# Editing a minibinder against the strand surface of a cupin protein

The binder covers a surface made mostly of β-strands on a cupin domain-containing protein from unclassified Alphaproteobacteria. Hydrophobic and aromatic side chains lie there alongside charged residues and accessible backbone. All structures and binding effects described here are computational predictions, not experimental measurements.

Target sequence: MKGVKDSSGLYEVERRAYHAARPGFRIAELQISPTQKVPWHYHTNVHDTFYVVTGAIRIFLQGPKEEVRLTAGQTYSVPPKRPHLVTNAGDASAVFLVLQGIGEYDFVPLADARTGERGRKNSDVKKSL

Starting binder, 63 residues: MSEKEKERILKILQQIFKYLEKQGNKDWIDALIEIVEKYKKKYGADEEFDKLLEKLREKKKEQ

Co-folded model of the target and the binder:
């Protein structure tokens, strides 16, 4: 088991709340600024379902590579073991829910997420992501 | 103060239910019932909580 059970110390958000957090499922509400992100990670057992409340987010995924933009009321589900990164897609704070389950929660950061974006260096990634 | 927070929570729960109903996803039904019951206990009786519970329990019977 390589993940952690509590991801709250691994990245910064403007606000975090839990509508549910019990064995087998979590519903988190996150508010992120235009420059904050949930770094590259995956979950071993749970699906992540994103639901945007306010603003816009962009989800970058691997296995296969995909980029998804969501605005208020839109959703996207990420299966277990699929790496993804969540960023703000606008210039105002974004509020979204993450429905995480059913299964044992963990947060498995990718090595590239912890050491920077080595594979993105040549793509001229904007500093304001 | 708690009435404003109750209204925000109700709107969020209604949107989650609408999404899951549209998807036909039944894995979350028991979890949502627990959440709505938790917030009903916290904020007291409100017909909107009862409407959500009725809809969720109907969906549970379809499992």
């Amino acid at each position: 088991m390589k993940g952690v059970k509590d991801s709250s110390g691994l990245y910064e958000v403007e606000r975090r709340a839990y509508h549910a957090a019990r064995p087998g499922f979590r519903i988190a509400e996150l508010q992120i600024s235009p420059t904050q992100k949930v770094p590259w990670h995956y979950h071993t057992n749970v699906h992540d379902t994103f639901y945007v409340v306010t603003g816009a987010i962009r989800i970058f995924l691997q296995g296969p590579k995909e980029e998804v933009r969501l605005t208020a009321g839109q959703t996207y589900s990420v299966p277990p073991k699929r790496p993804h990164l969540v960023t703000n897609a606008g210039d105002a704070s974004a509020v979204f829910l993450v429905l995480q389950g059913i299964g044992e929660y963990d947060f498995v950061p990718l090595a590239d997420a912890r050491t920077g974006e080595r594979g993105r260096k040549n793509s001229d990634v904007k500093k304001s992501l | 103060m708690s009435e404003k927070e109750k209204e925000r929570i109700l709107k969020i729960l209604q949107q989650i239910f609408k999404y899951l109903e549209k998807q036909g996803n039944k894995d979350w039904i028991d979890a949502l019932i627990e959440i709505v019951e938790k917030y009903k206990k916290k904020y007291g009786a409100d017909e909107e909580f009862d409407k959500l519970l009725e809809k969720l329990r109907e969906k549970k019977k379809e499992q």

The starting binder meets the target with its first two helices. In helix 1, R8 pairs with target E29, I12 and I16 rest against target L97, and Q15 and Y19 reach target Y51. In helix 2, W28 lies among target F25, I27 and L99 to G101, while E34, I35, K38 and Y39 follow the target's H19 to R22 stretch.

## Q15N+Q23T

With Q15N+Q23T, predicted affinity is higher than for the starting design. Binder N15, in helix 1, keeps the glutamine's hydrogen bond to target Y51 with a shorter side chain. Binder T23 gives up a faint contact with target T75, and binder Y19 loses touch with target Y51. These contacts do not explain the gain, and neither edit can be credited alone. Both carry forward.

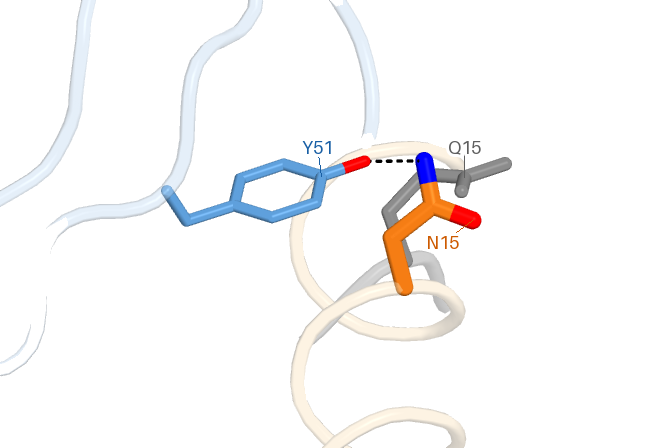
Q15N beside target Y51, with the old side chain in gray, the new one in orange and target residues in blue. Each close-up shows one of several predicted models, with close polar atoms joined by dashes; the text goes by what most predictions agree on, which may be fewer bonds.

## W28D

Once W28D is introduced, the modelled interaction weakens. The tryptophan in helix 2 covers target F25, I27 and L99 to I102, whereas the aspartate variant cannot be placed reliably on the target. A small, charged side chain probably suits this largely nonpolar patch poorly. W28 stays.

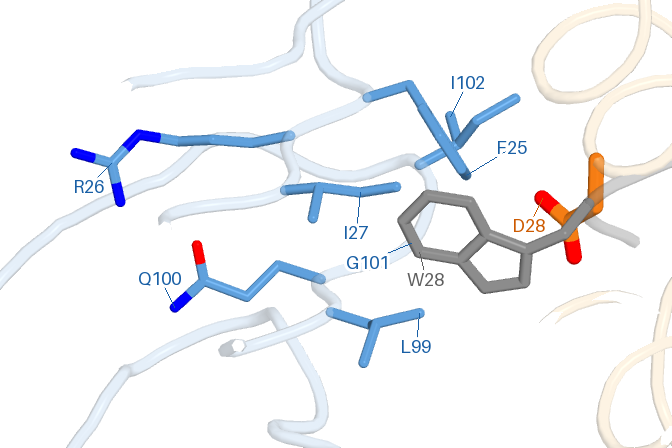
W28D with target F25, R26, I27 and L99 to I102.

## Y19F+R57Y

Predicted binding after Y19F+R57Y is weaker. Binder F19 lacks the tyrosine hydroxyl but still lies against target T49 and T75. Position 57, in helix 3, has no lasting target contact with either side chain. The contacts leave the decline unexplained, and neither edit is kept.

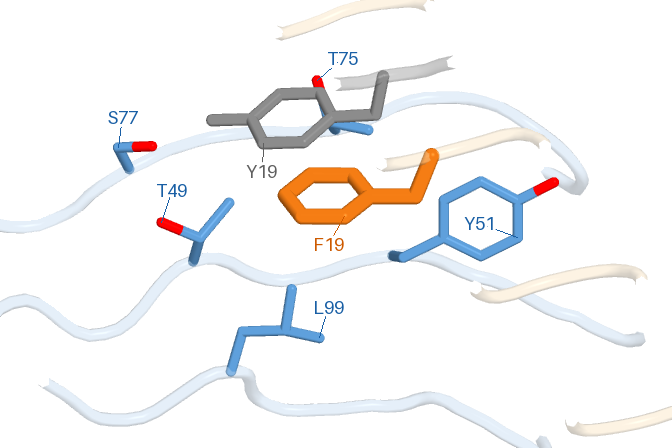
Y19F with target T49, Y51, T75, S77 and L99.

## R8Q+I9V

Compared with the best design so far, R8Q+I9V produces much looser binding in the model. Binder R8 forms a salt bridge with target E29, despite the like charge of target R15 nearby, and binder I9 only grazes target H19. The variant has no dependable pose. Losing the charge pair is a plausible cause, though the two helix 1 edits are not separated. Both are dropped.

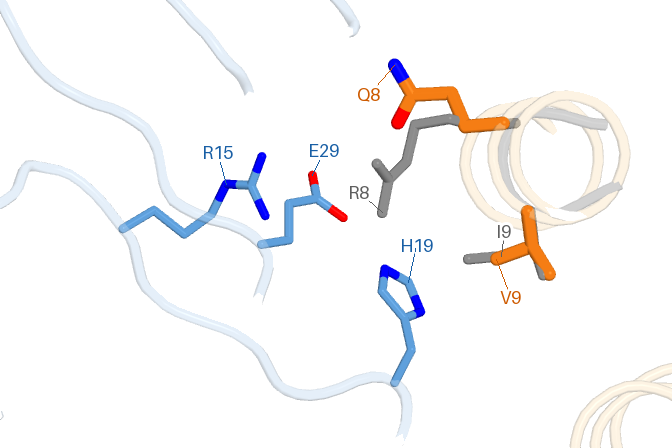
R8Q+I9V laid onto the earlier design's pose, with target R15, H19 and E29.

## I35A

The I35A variant's affinity is estimated to be far higher than that of the best design so far. The isoleucine in helix 2 meets target A20, while the alanine meets target H19. Binder E34 and K38 gain hydrogen bonds to the backbone of target A21 and Y18, respectively, and binder W28 trades target I102 for R26. Removing bulk probably lets the helix settle closer to the strand. I35A carries forward.

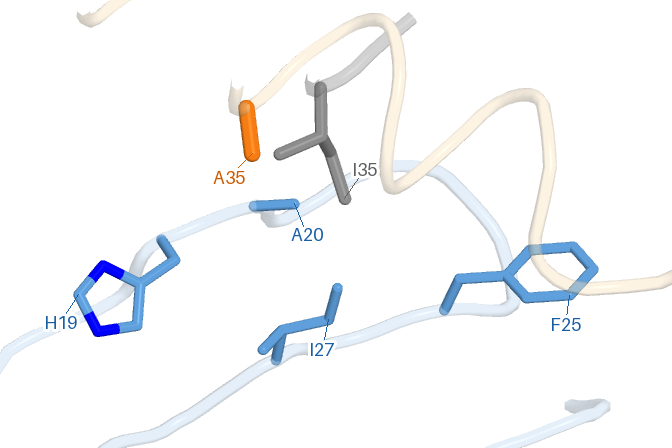
I35A with target H19, A20, F25 and I27.

## N25M

N25M raises predicted affinity above that of the best design so far. The asparagine, in the loop between helices 1 and 2, makes no consistent target contact, whereas methionine brushes target T49 and L99. A flexible nonpolar side chain may extend the hydrophobic interface, although the contact is light. N25M carries forward.

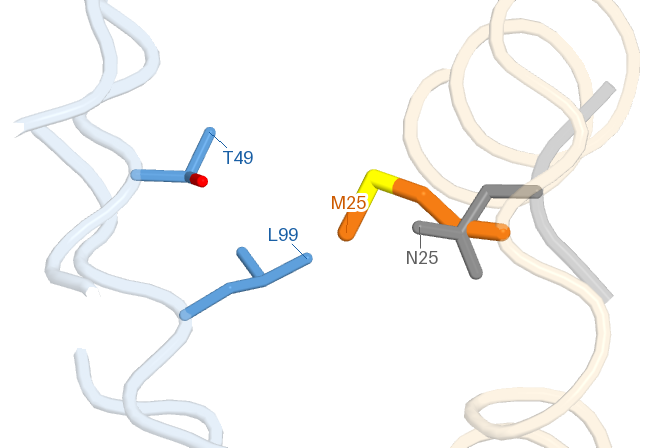
N25M with target T49 and L99.

## W28F

Once W28F is introduced, the predicted interaction weakens sharply. Phenylalanine still reaches target F25 and L99 to G101, but not R26 or I27. Binder I16 and A31 pick up target I27, while binder D27 loses target F25 and binder A31 loses target R22. Together with W28D, this suggests that the patch needs the breadth of an indole ring. W28 stays.

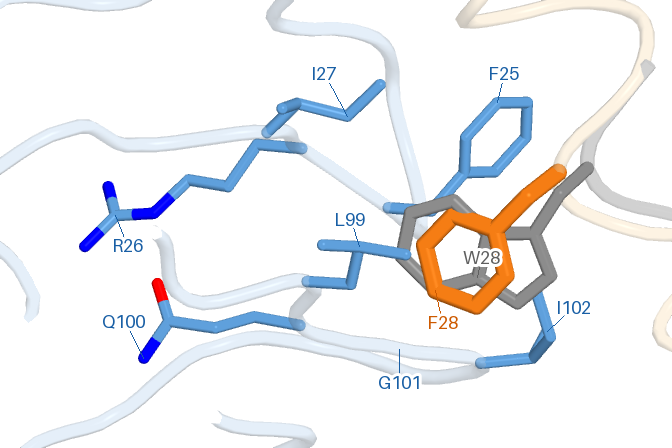
W28F with target F25, R26, I27 and L99 to I102.

## A35L

Binding after A35L is computed to be much weaker. Leucine keeps the contact with target H19 and adds F25, but contacts shift elsewhere: among the changes, binder I16 leaves target L97, and binder D27 leaves target F25 and I102. Both isoleucine and leucine fare worse than alanine here, so bulk probably disturbs how the helices sit. A35 stays.

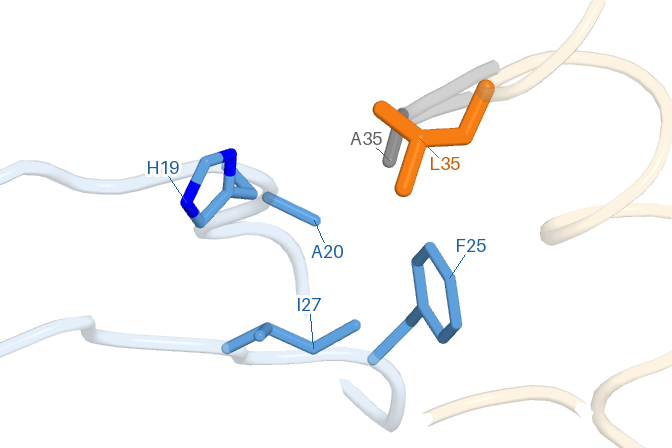
A35L with target H19, A20, F25 and I27.

## E48P

E48P gives much looser predicted binding than the best design so far. Neither side chain at this helix 3 position engages the target, though binder A31 loses target R22. Proline lacks a backbone NH and restricts backbone geometry, so it may distort the binder's fold; the contacts alone do not account for the drop. The edit is dropped.

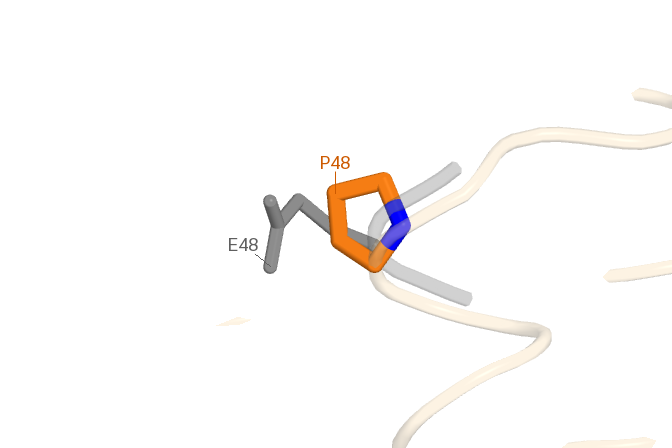
E48P, with no target residue close enough to be drawn.

## E34D

The E34D variant's affinity is estimated to be close to that of the best design so far. Aspartate keeps the salt bridge to target R22 but loses the glutamate's packing against it and its hydrogen bond to the target A21 backbone. Binder D30 also comes against target R22. The retained charge pair may be what makes the shorter acid tolerable. E34 stays.

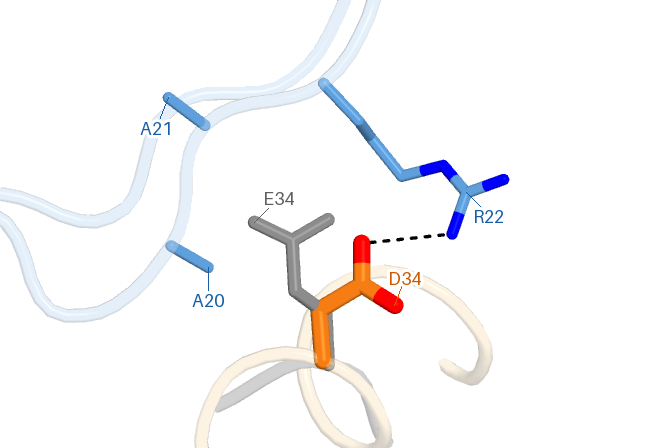
E34D with target A20, A21 and R22.

## Y19F

With Y19F alone, predicted affinity is similar to that of the best design so far. Phenylalanine keeps target T49 and T75 and adds Y51, so the hydroxyl appears dispensable. This casts suspicion on R57Y in the earlier pair, although the rest of the binder has changed since then. Y19 stays.

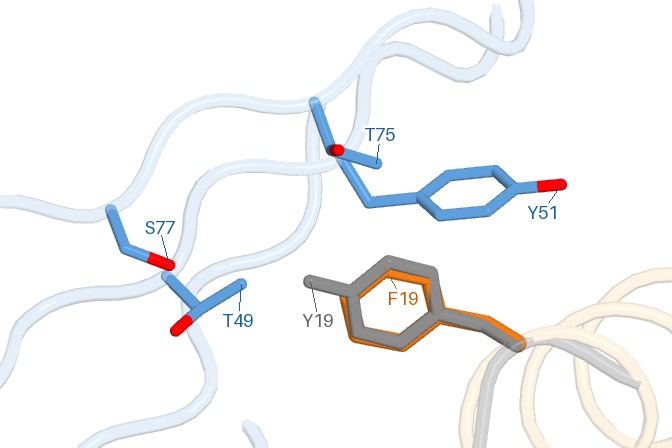
Y19F with target T49, Y51, T75 and S77.

## D27E

Once D27E is introduced, the modelled interaction persists essentially unaltered. Both acids lie against target F25 and I102 from helix 2, and the extra methylene finds no new partner. D27 stays.

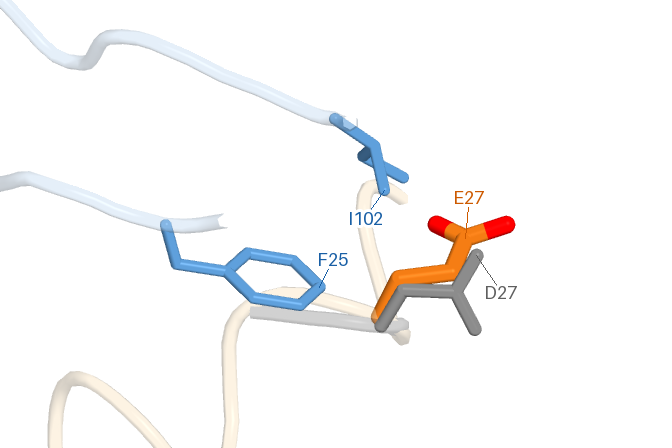
D27E with target F25 and I102.

## W28F+E54R

Predicted binding after W28F+E54R is much weaker. Binder F28 again fails to reach target R26 and I27, and the charge reversal at position 54, in helix 3, creates no stable target contact. W28F alone causes a large predicted loss, so it is the likely cause, and E54R does not rescue it. Both are dropped.

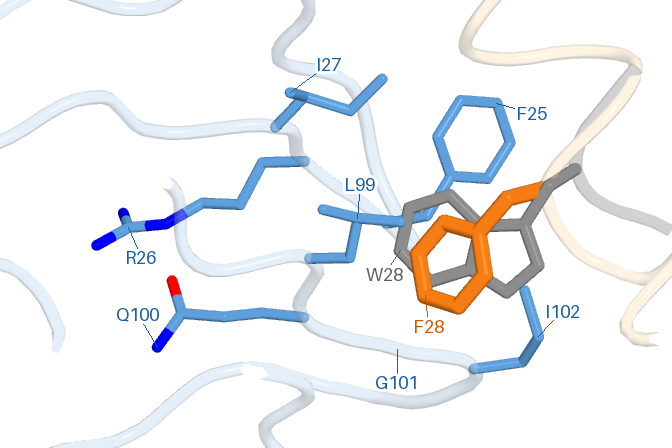
W28F with target F25, R26, I27 and L99 to I102.

## L32V+E34A

Compared with the best design so far, L32V+E34A produces looser binding in the model. Binder position 32 only skims target I27 with either side chain. Binder A34 still touches target R22 but can form neither the salt bridge nor the hydrogen bond to the target A21 backbone. Since E34D is tolerated, the missing charge is a reasonable suspect, but L32V may contribute. Neither is kept.

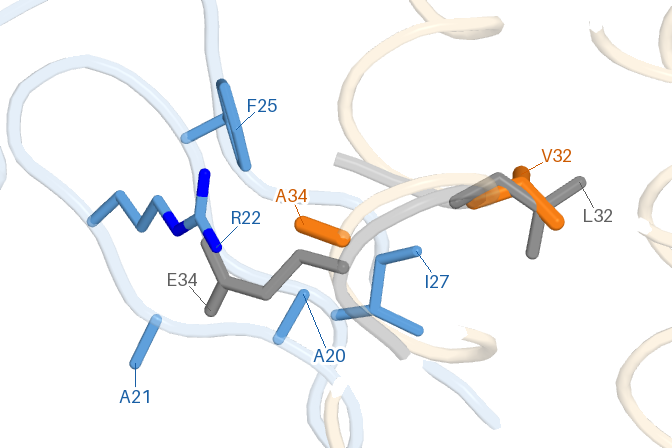
L32V+E34A with target A20, A21, R22, F25 and I27.

## Y19F+A31L

The Y19F+A31L variant's affinity is estimated to be far below that of the best design so far. Binder F19 adds target Y51 and L99. Binder L31 spreads beyond alanine's partners, target R22 and F25, to A20, A21, R26 and I27. Meanwhile binder E34 loses its hydrogen bond to target A21, and binder D27 leaves target F25. Y19F alone is neutral, so the leucine is probably responsible, perhaps by wedging helix 2 away from the strands. Both are dropped.

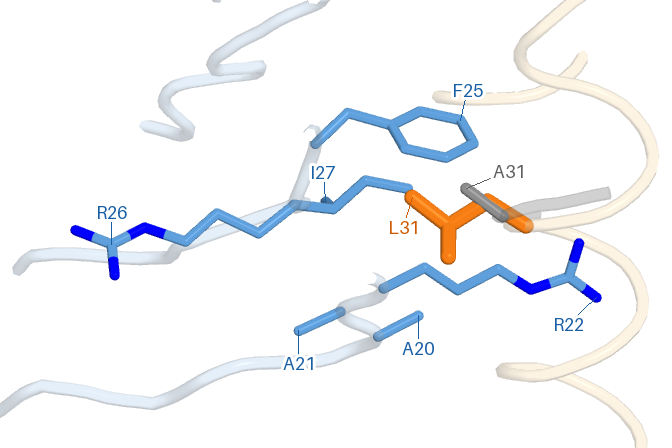
A31L with target A20, A21, R22, F25, R26 and I27.

## K18R

K18R leaves predicted affinity about level with the best design so far. This helix 1 edit preserves the positive charge, and neither side chain holds a contact with the target. K18 stays.

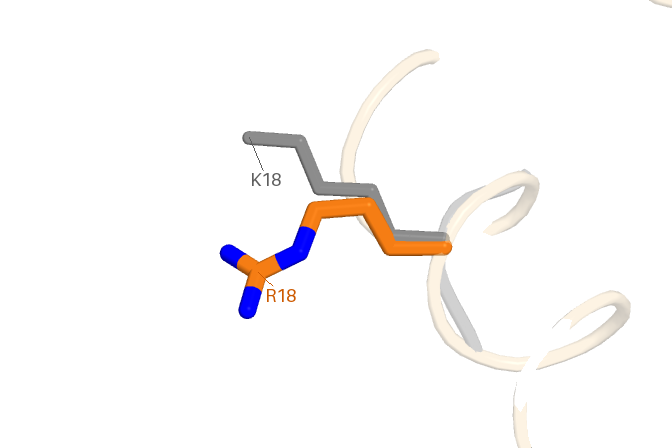
K18R, with no target residue close enough to be drawn.

## K38M

Once K38M is introduced, the computed interaction weakens greatly. Methionine still leans on target H19 from helix 2, but it has no amino group to replace lysine's hydrogen bonds to the backbone of target Y18 and H19. Binder E34 also loses its bond to target A21. The lysine appears to fasten the helix to this strand. K38 stays.

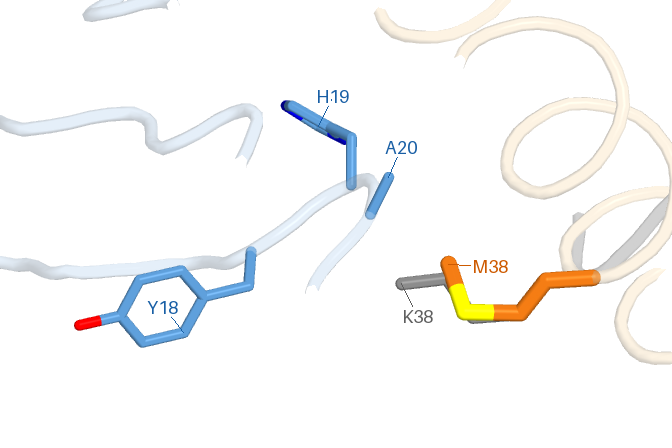
K38M with target Y18, H19 and A20.

## K38M+Y39I

Binding after K38M+Y39I is predicted to be much weaker. The binder shifts on the target, with M38 now against target A20 and R22. Binder I39 makes only slight contact with target H19, to which the tyrosine was hydrogen-bonded. Losing both polar anchors may let the helix slide, but K38M is already costly alone, so the share due to Y39I is unclear. Both are dropped.

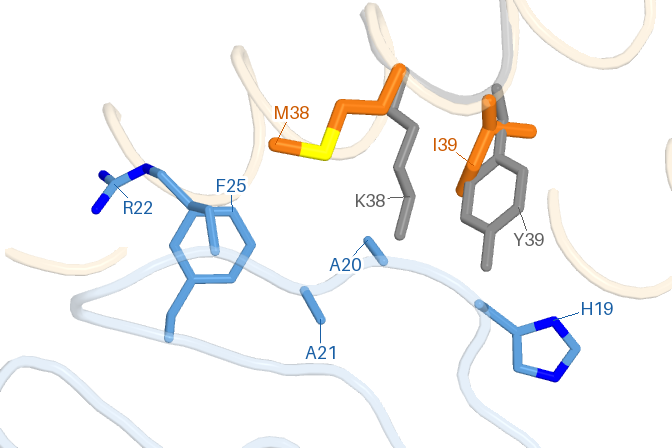
K38M+Y39I, with the old binder laid onto the new pose, beside target H19, A20, A21, R22 and F25.

## R8D

R8D produces much looser predicted binding than the best design so far. The salt bridge to target E29 disappears, and the short aspartate finds no lasting partner, not even target R15. Together with R8Q+I9V, this suggests that a long, positive side chain suits the position. R8 stays.

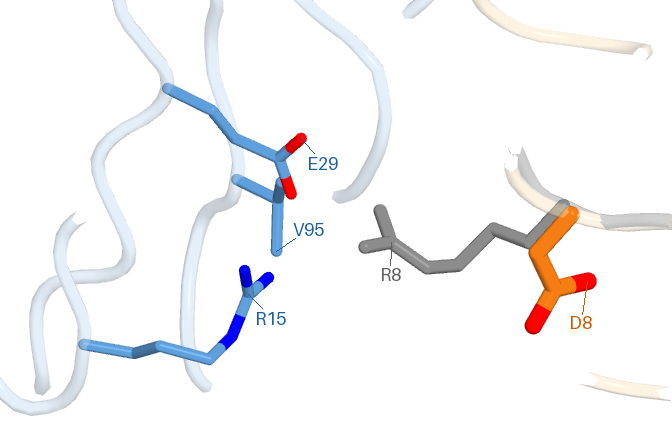
R8D with target R15, E29 and V95.

## The resulting design

The best design overall carries Q15N+Q23T+N25M+I35A. Its predicted binding is far stronger than that of the starting design, and its interface is modelled with confidence.

Final sequence: MSEKEKERILKILQNIFKYLEKTGMKDWIDALIEAVEKYKKKYGADEEFDKLLEKLREKKKEQ

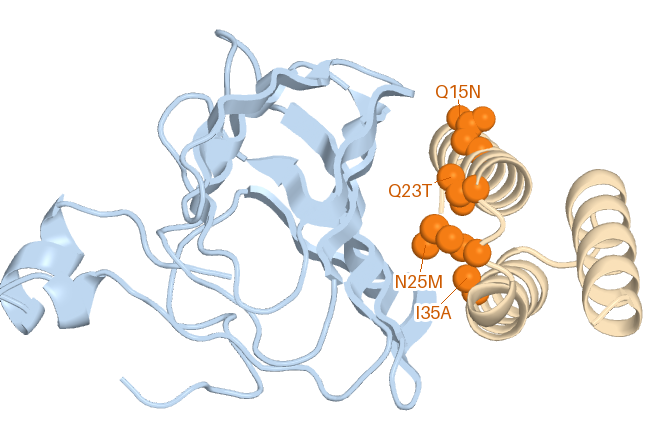
The whole final complex, with the target in pale blue, the binder in pale orange and side chains that differ from the start as orange spheres.

## What this target wants from a binder

The predictions favor tryptophan at binder position 28, spanning target F25 to I27 and L99 to G101. Further along helix 2, they favor alanine at 35 and probably at 31, where larger side chains touch more of the target without improving predicted binding.

They also favor particular polar partners: arginine at binder position 8 for target E29, lysine at 38 for the backbone of target Y18 and H19, and probably an acid at 34 for target R22. Binder Y39 bonds to target H19, and binder I12 and I16 cover target L97, though none of these is edited alone. Either tyrosine or phenylalanine serves at binder position 19, either acid serves at 27, and methionine is preferred to asparagine at 25.

The predictions argue against shrinking binder W28, adding bulk at 31 or 35, replacing R8 or K38 with side chains that lack their positive charge, and placing proline at 48, even though that position lies away from the interface.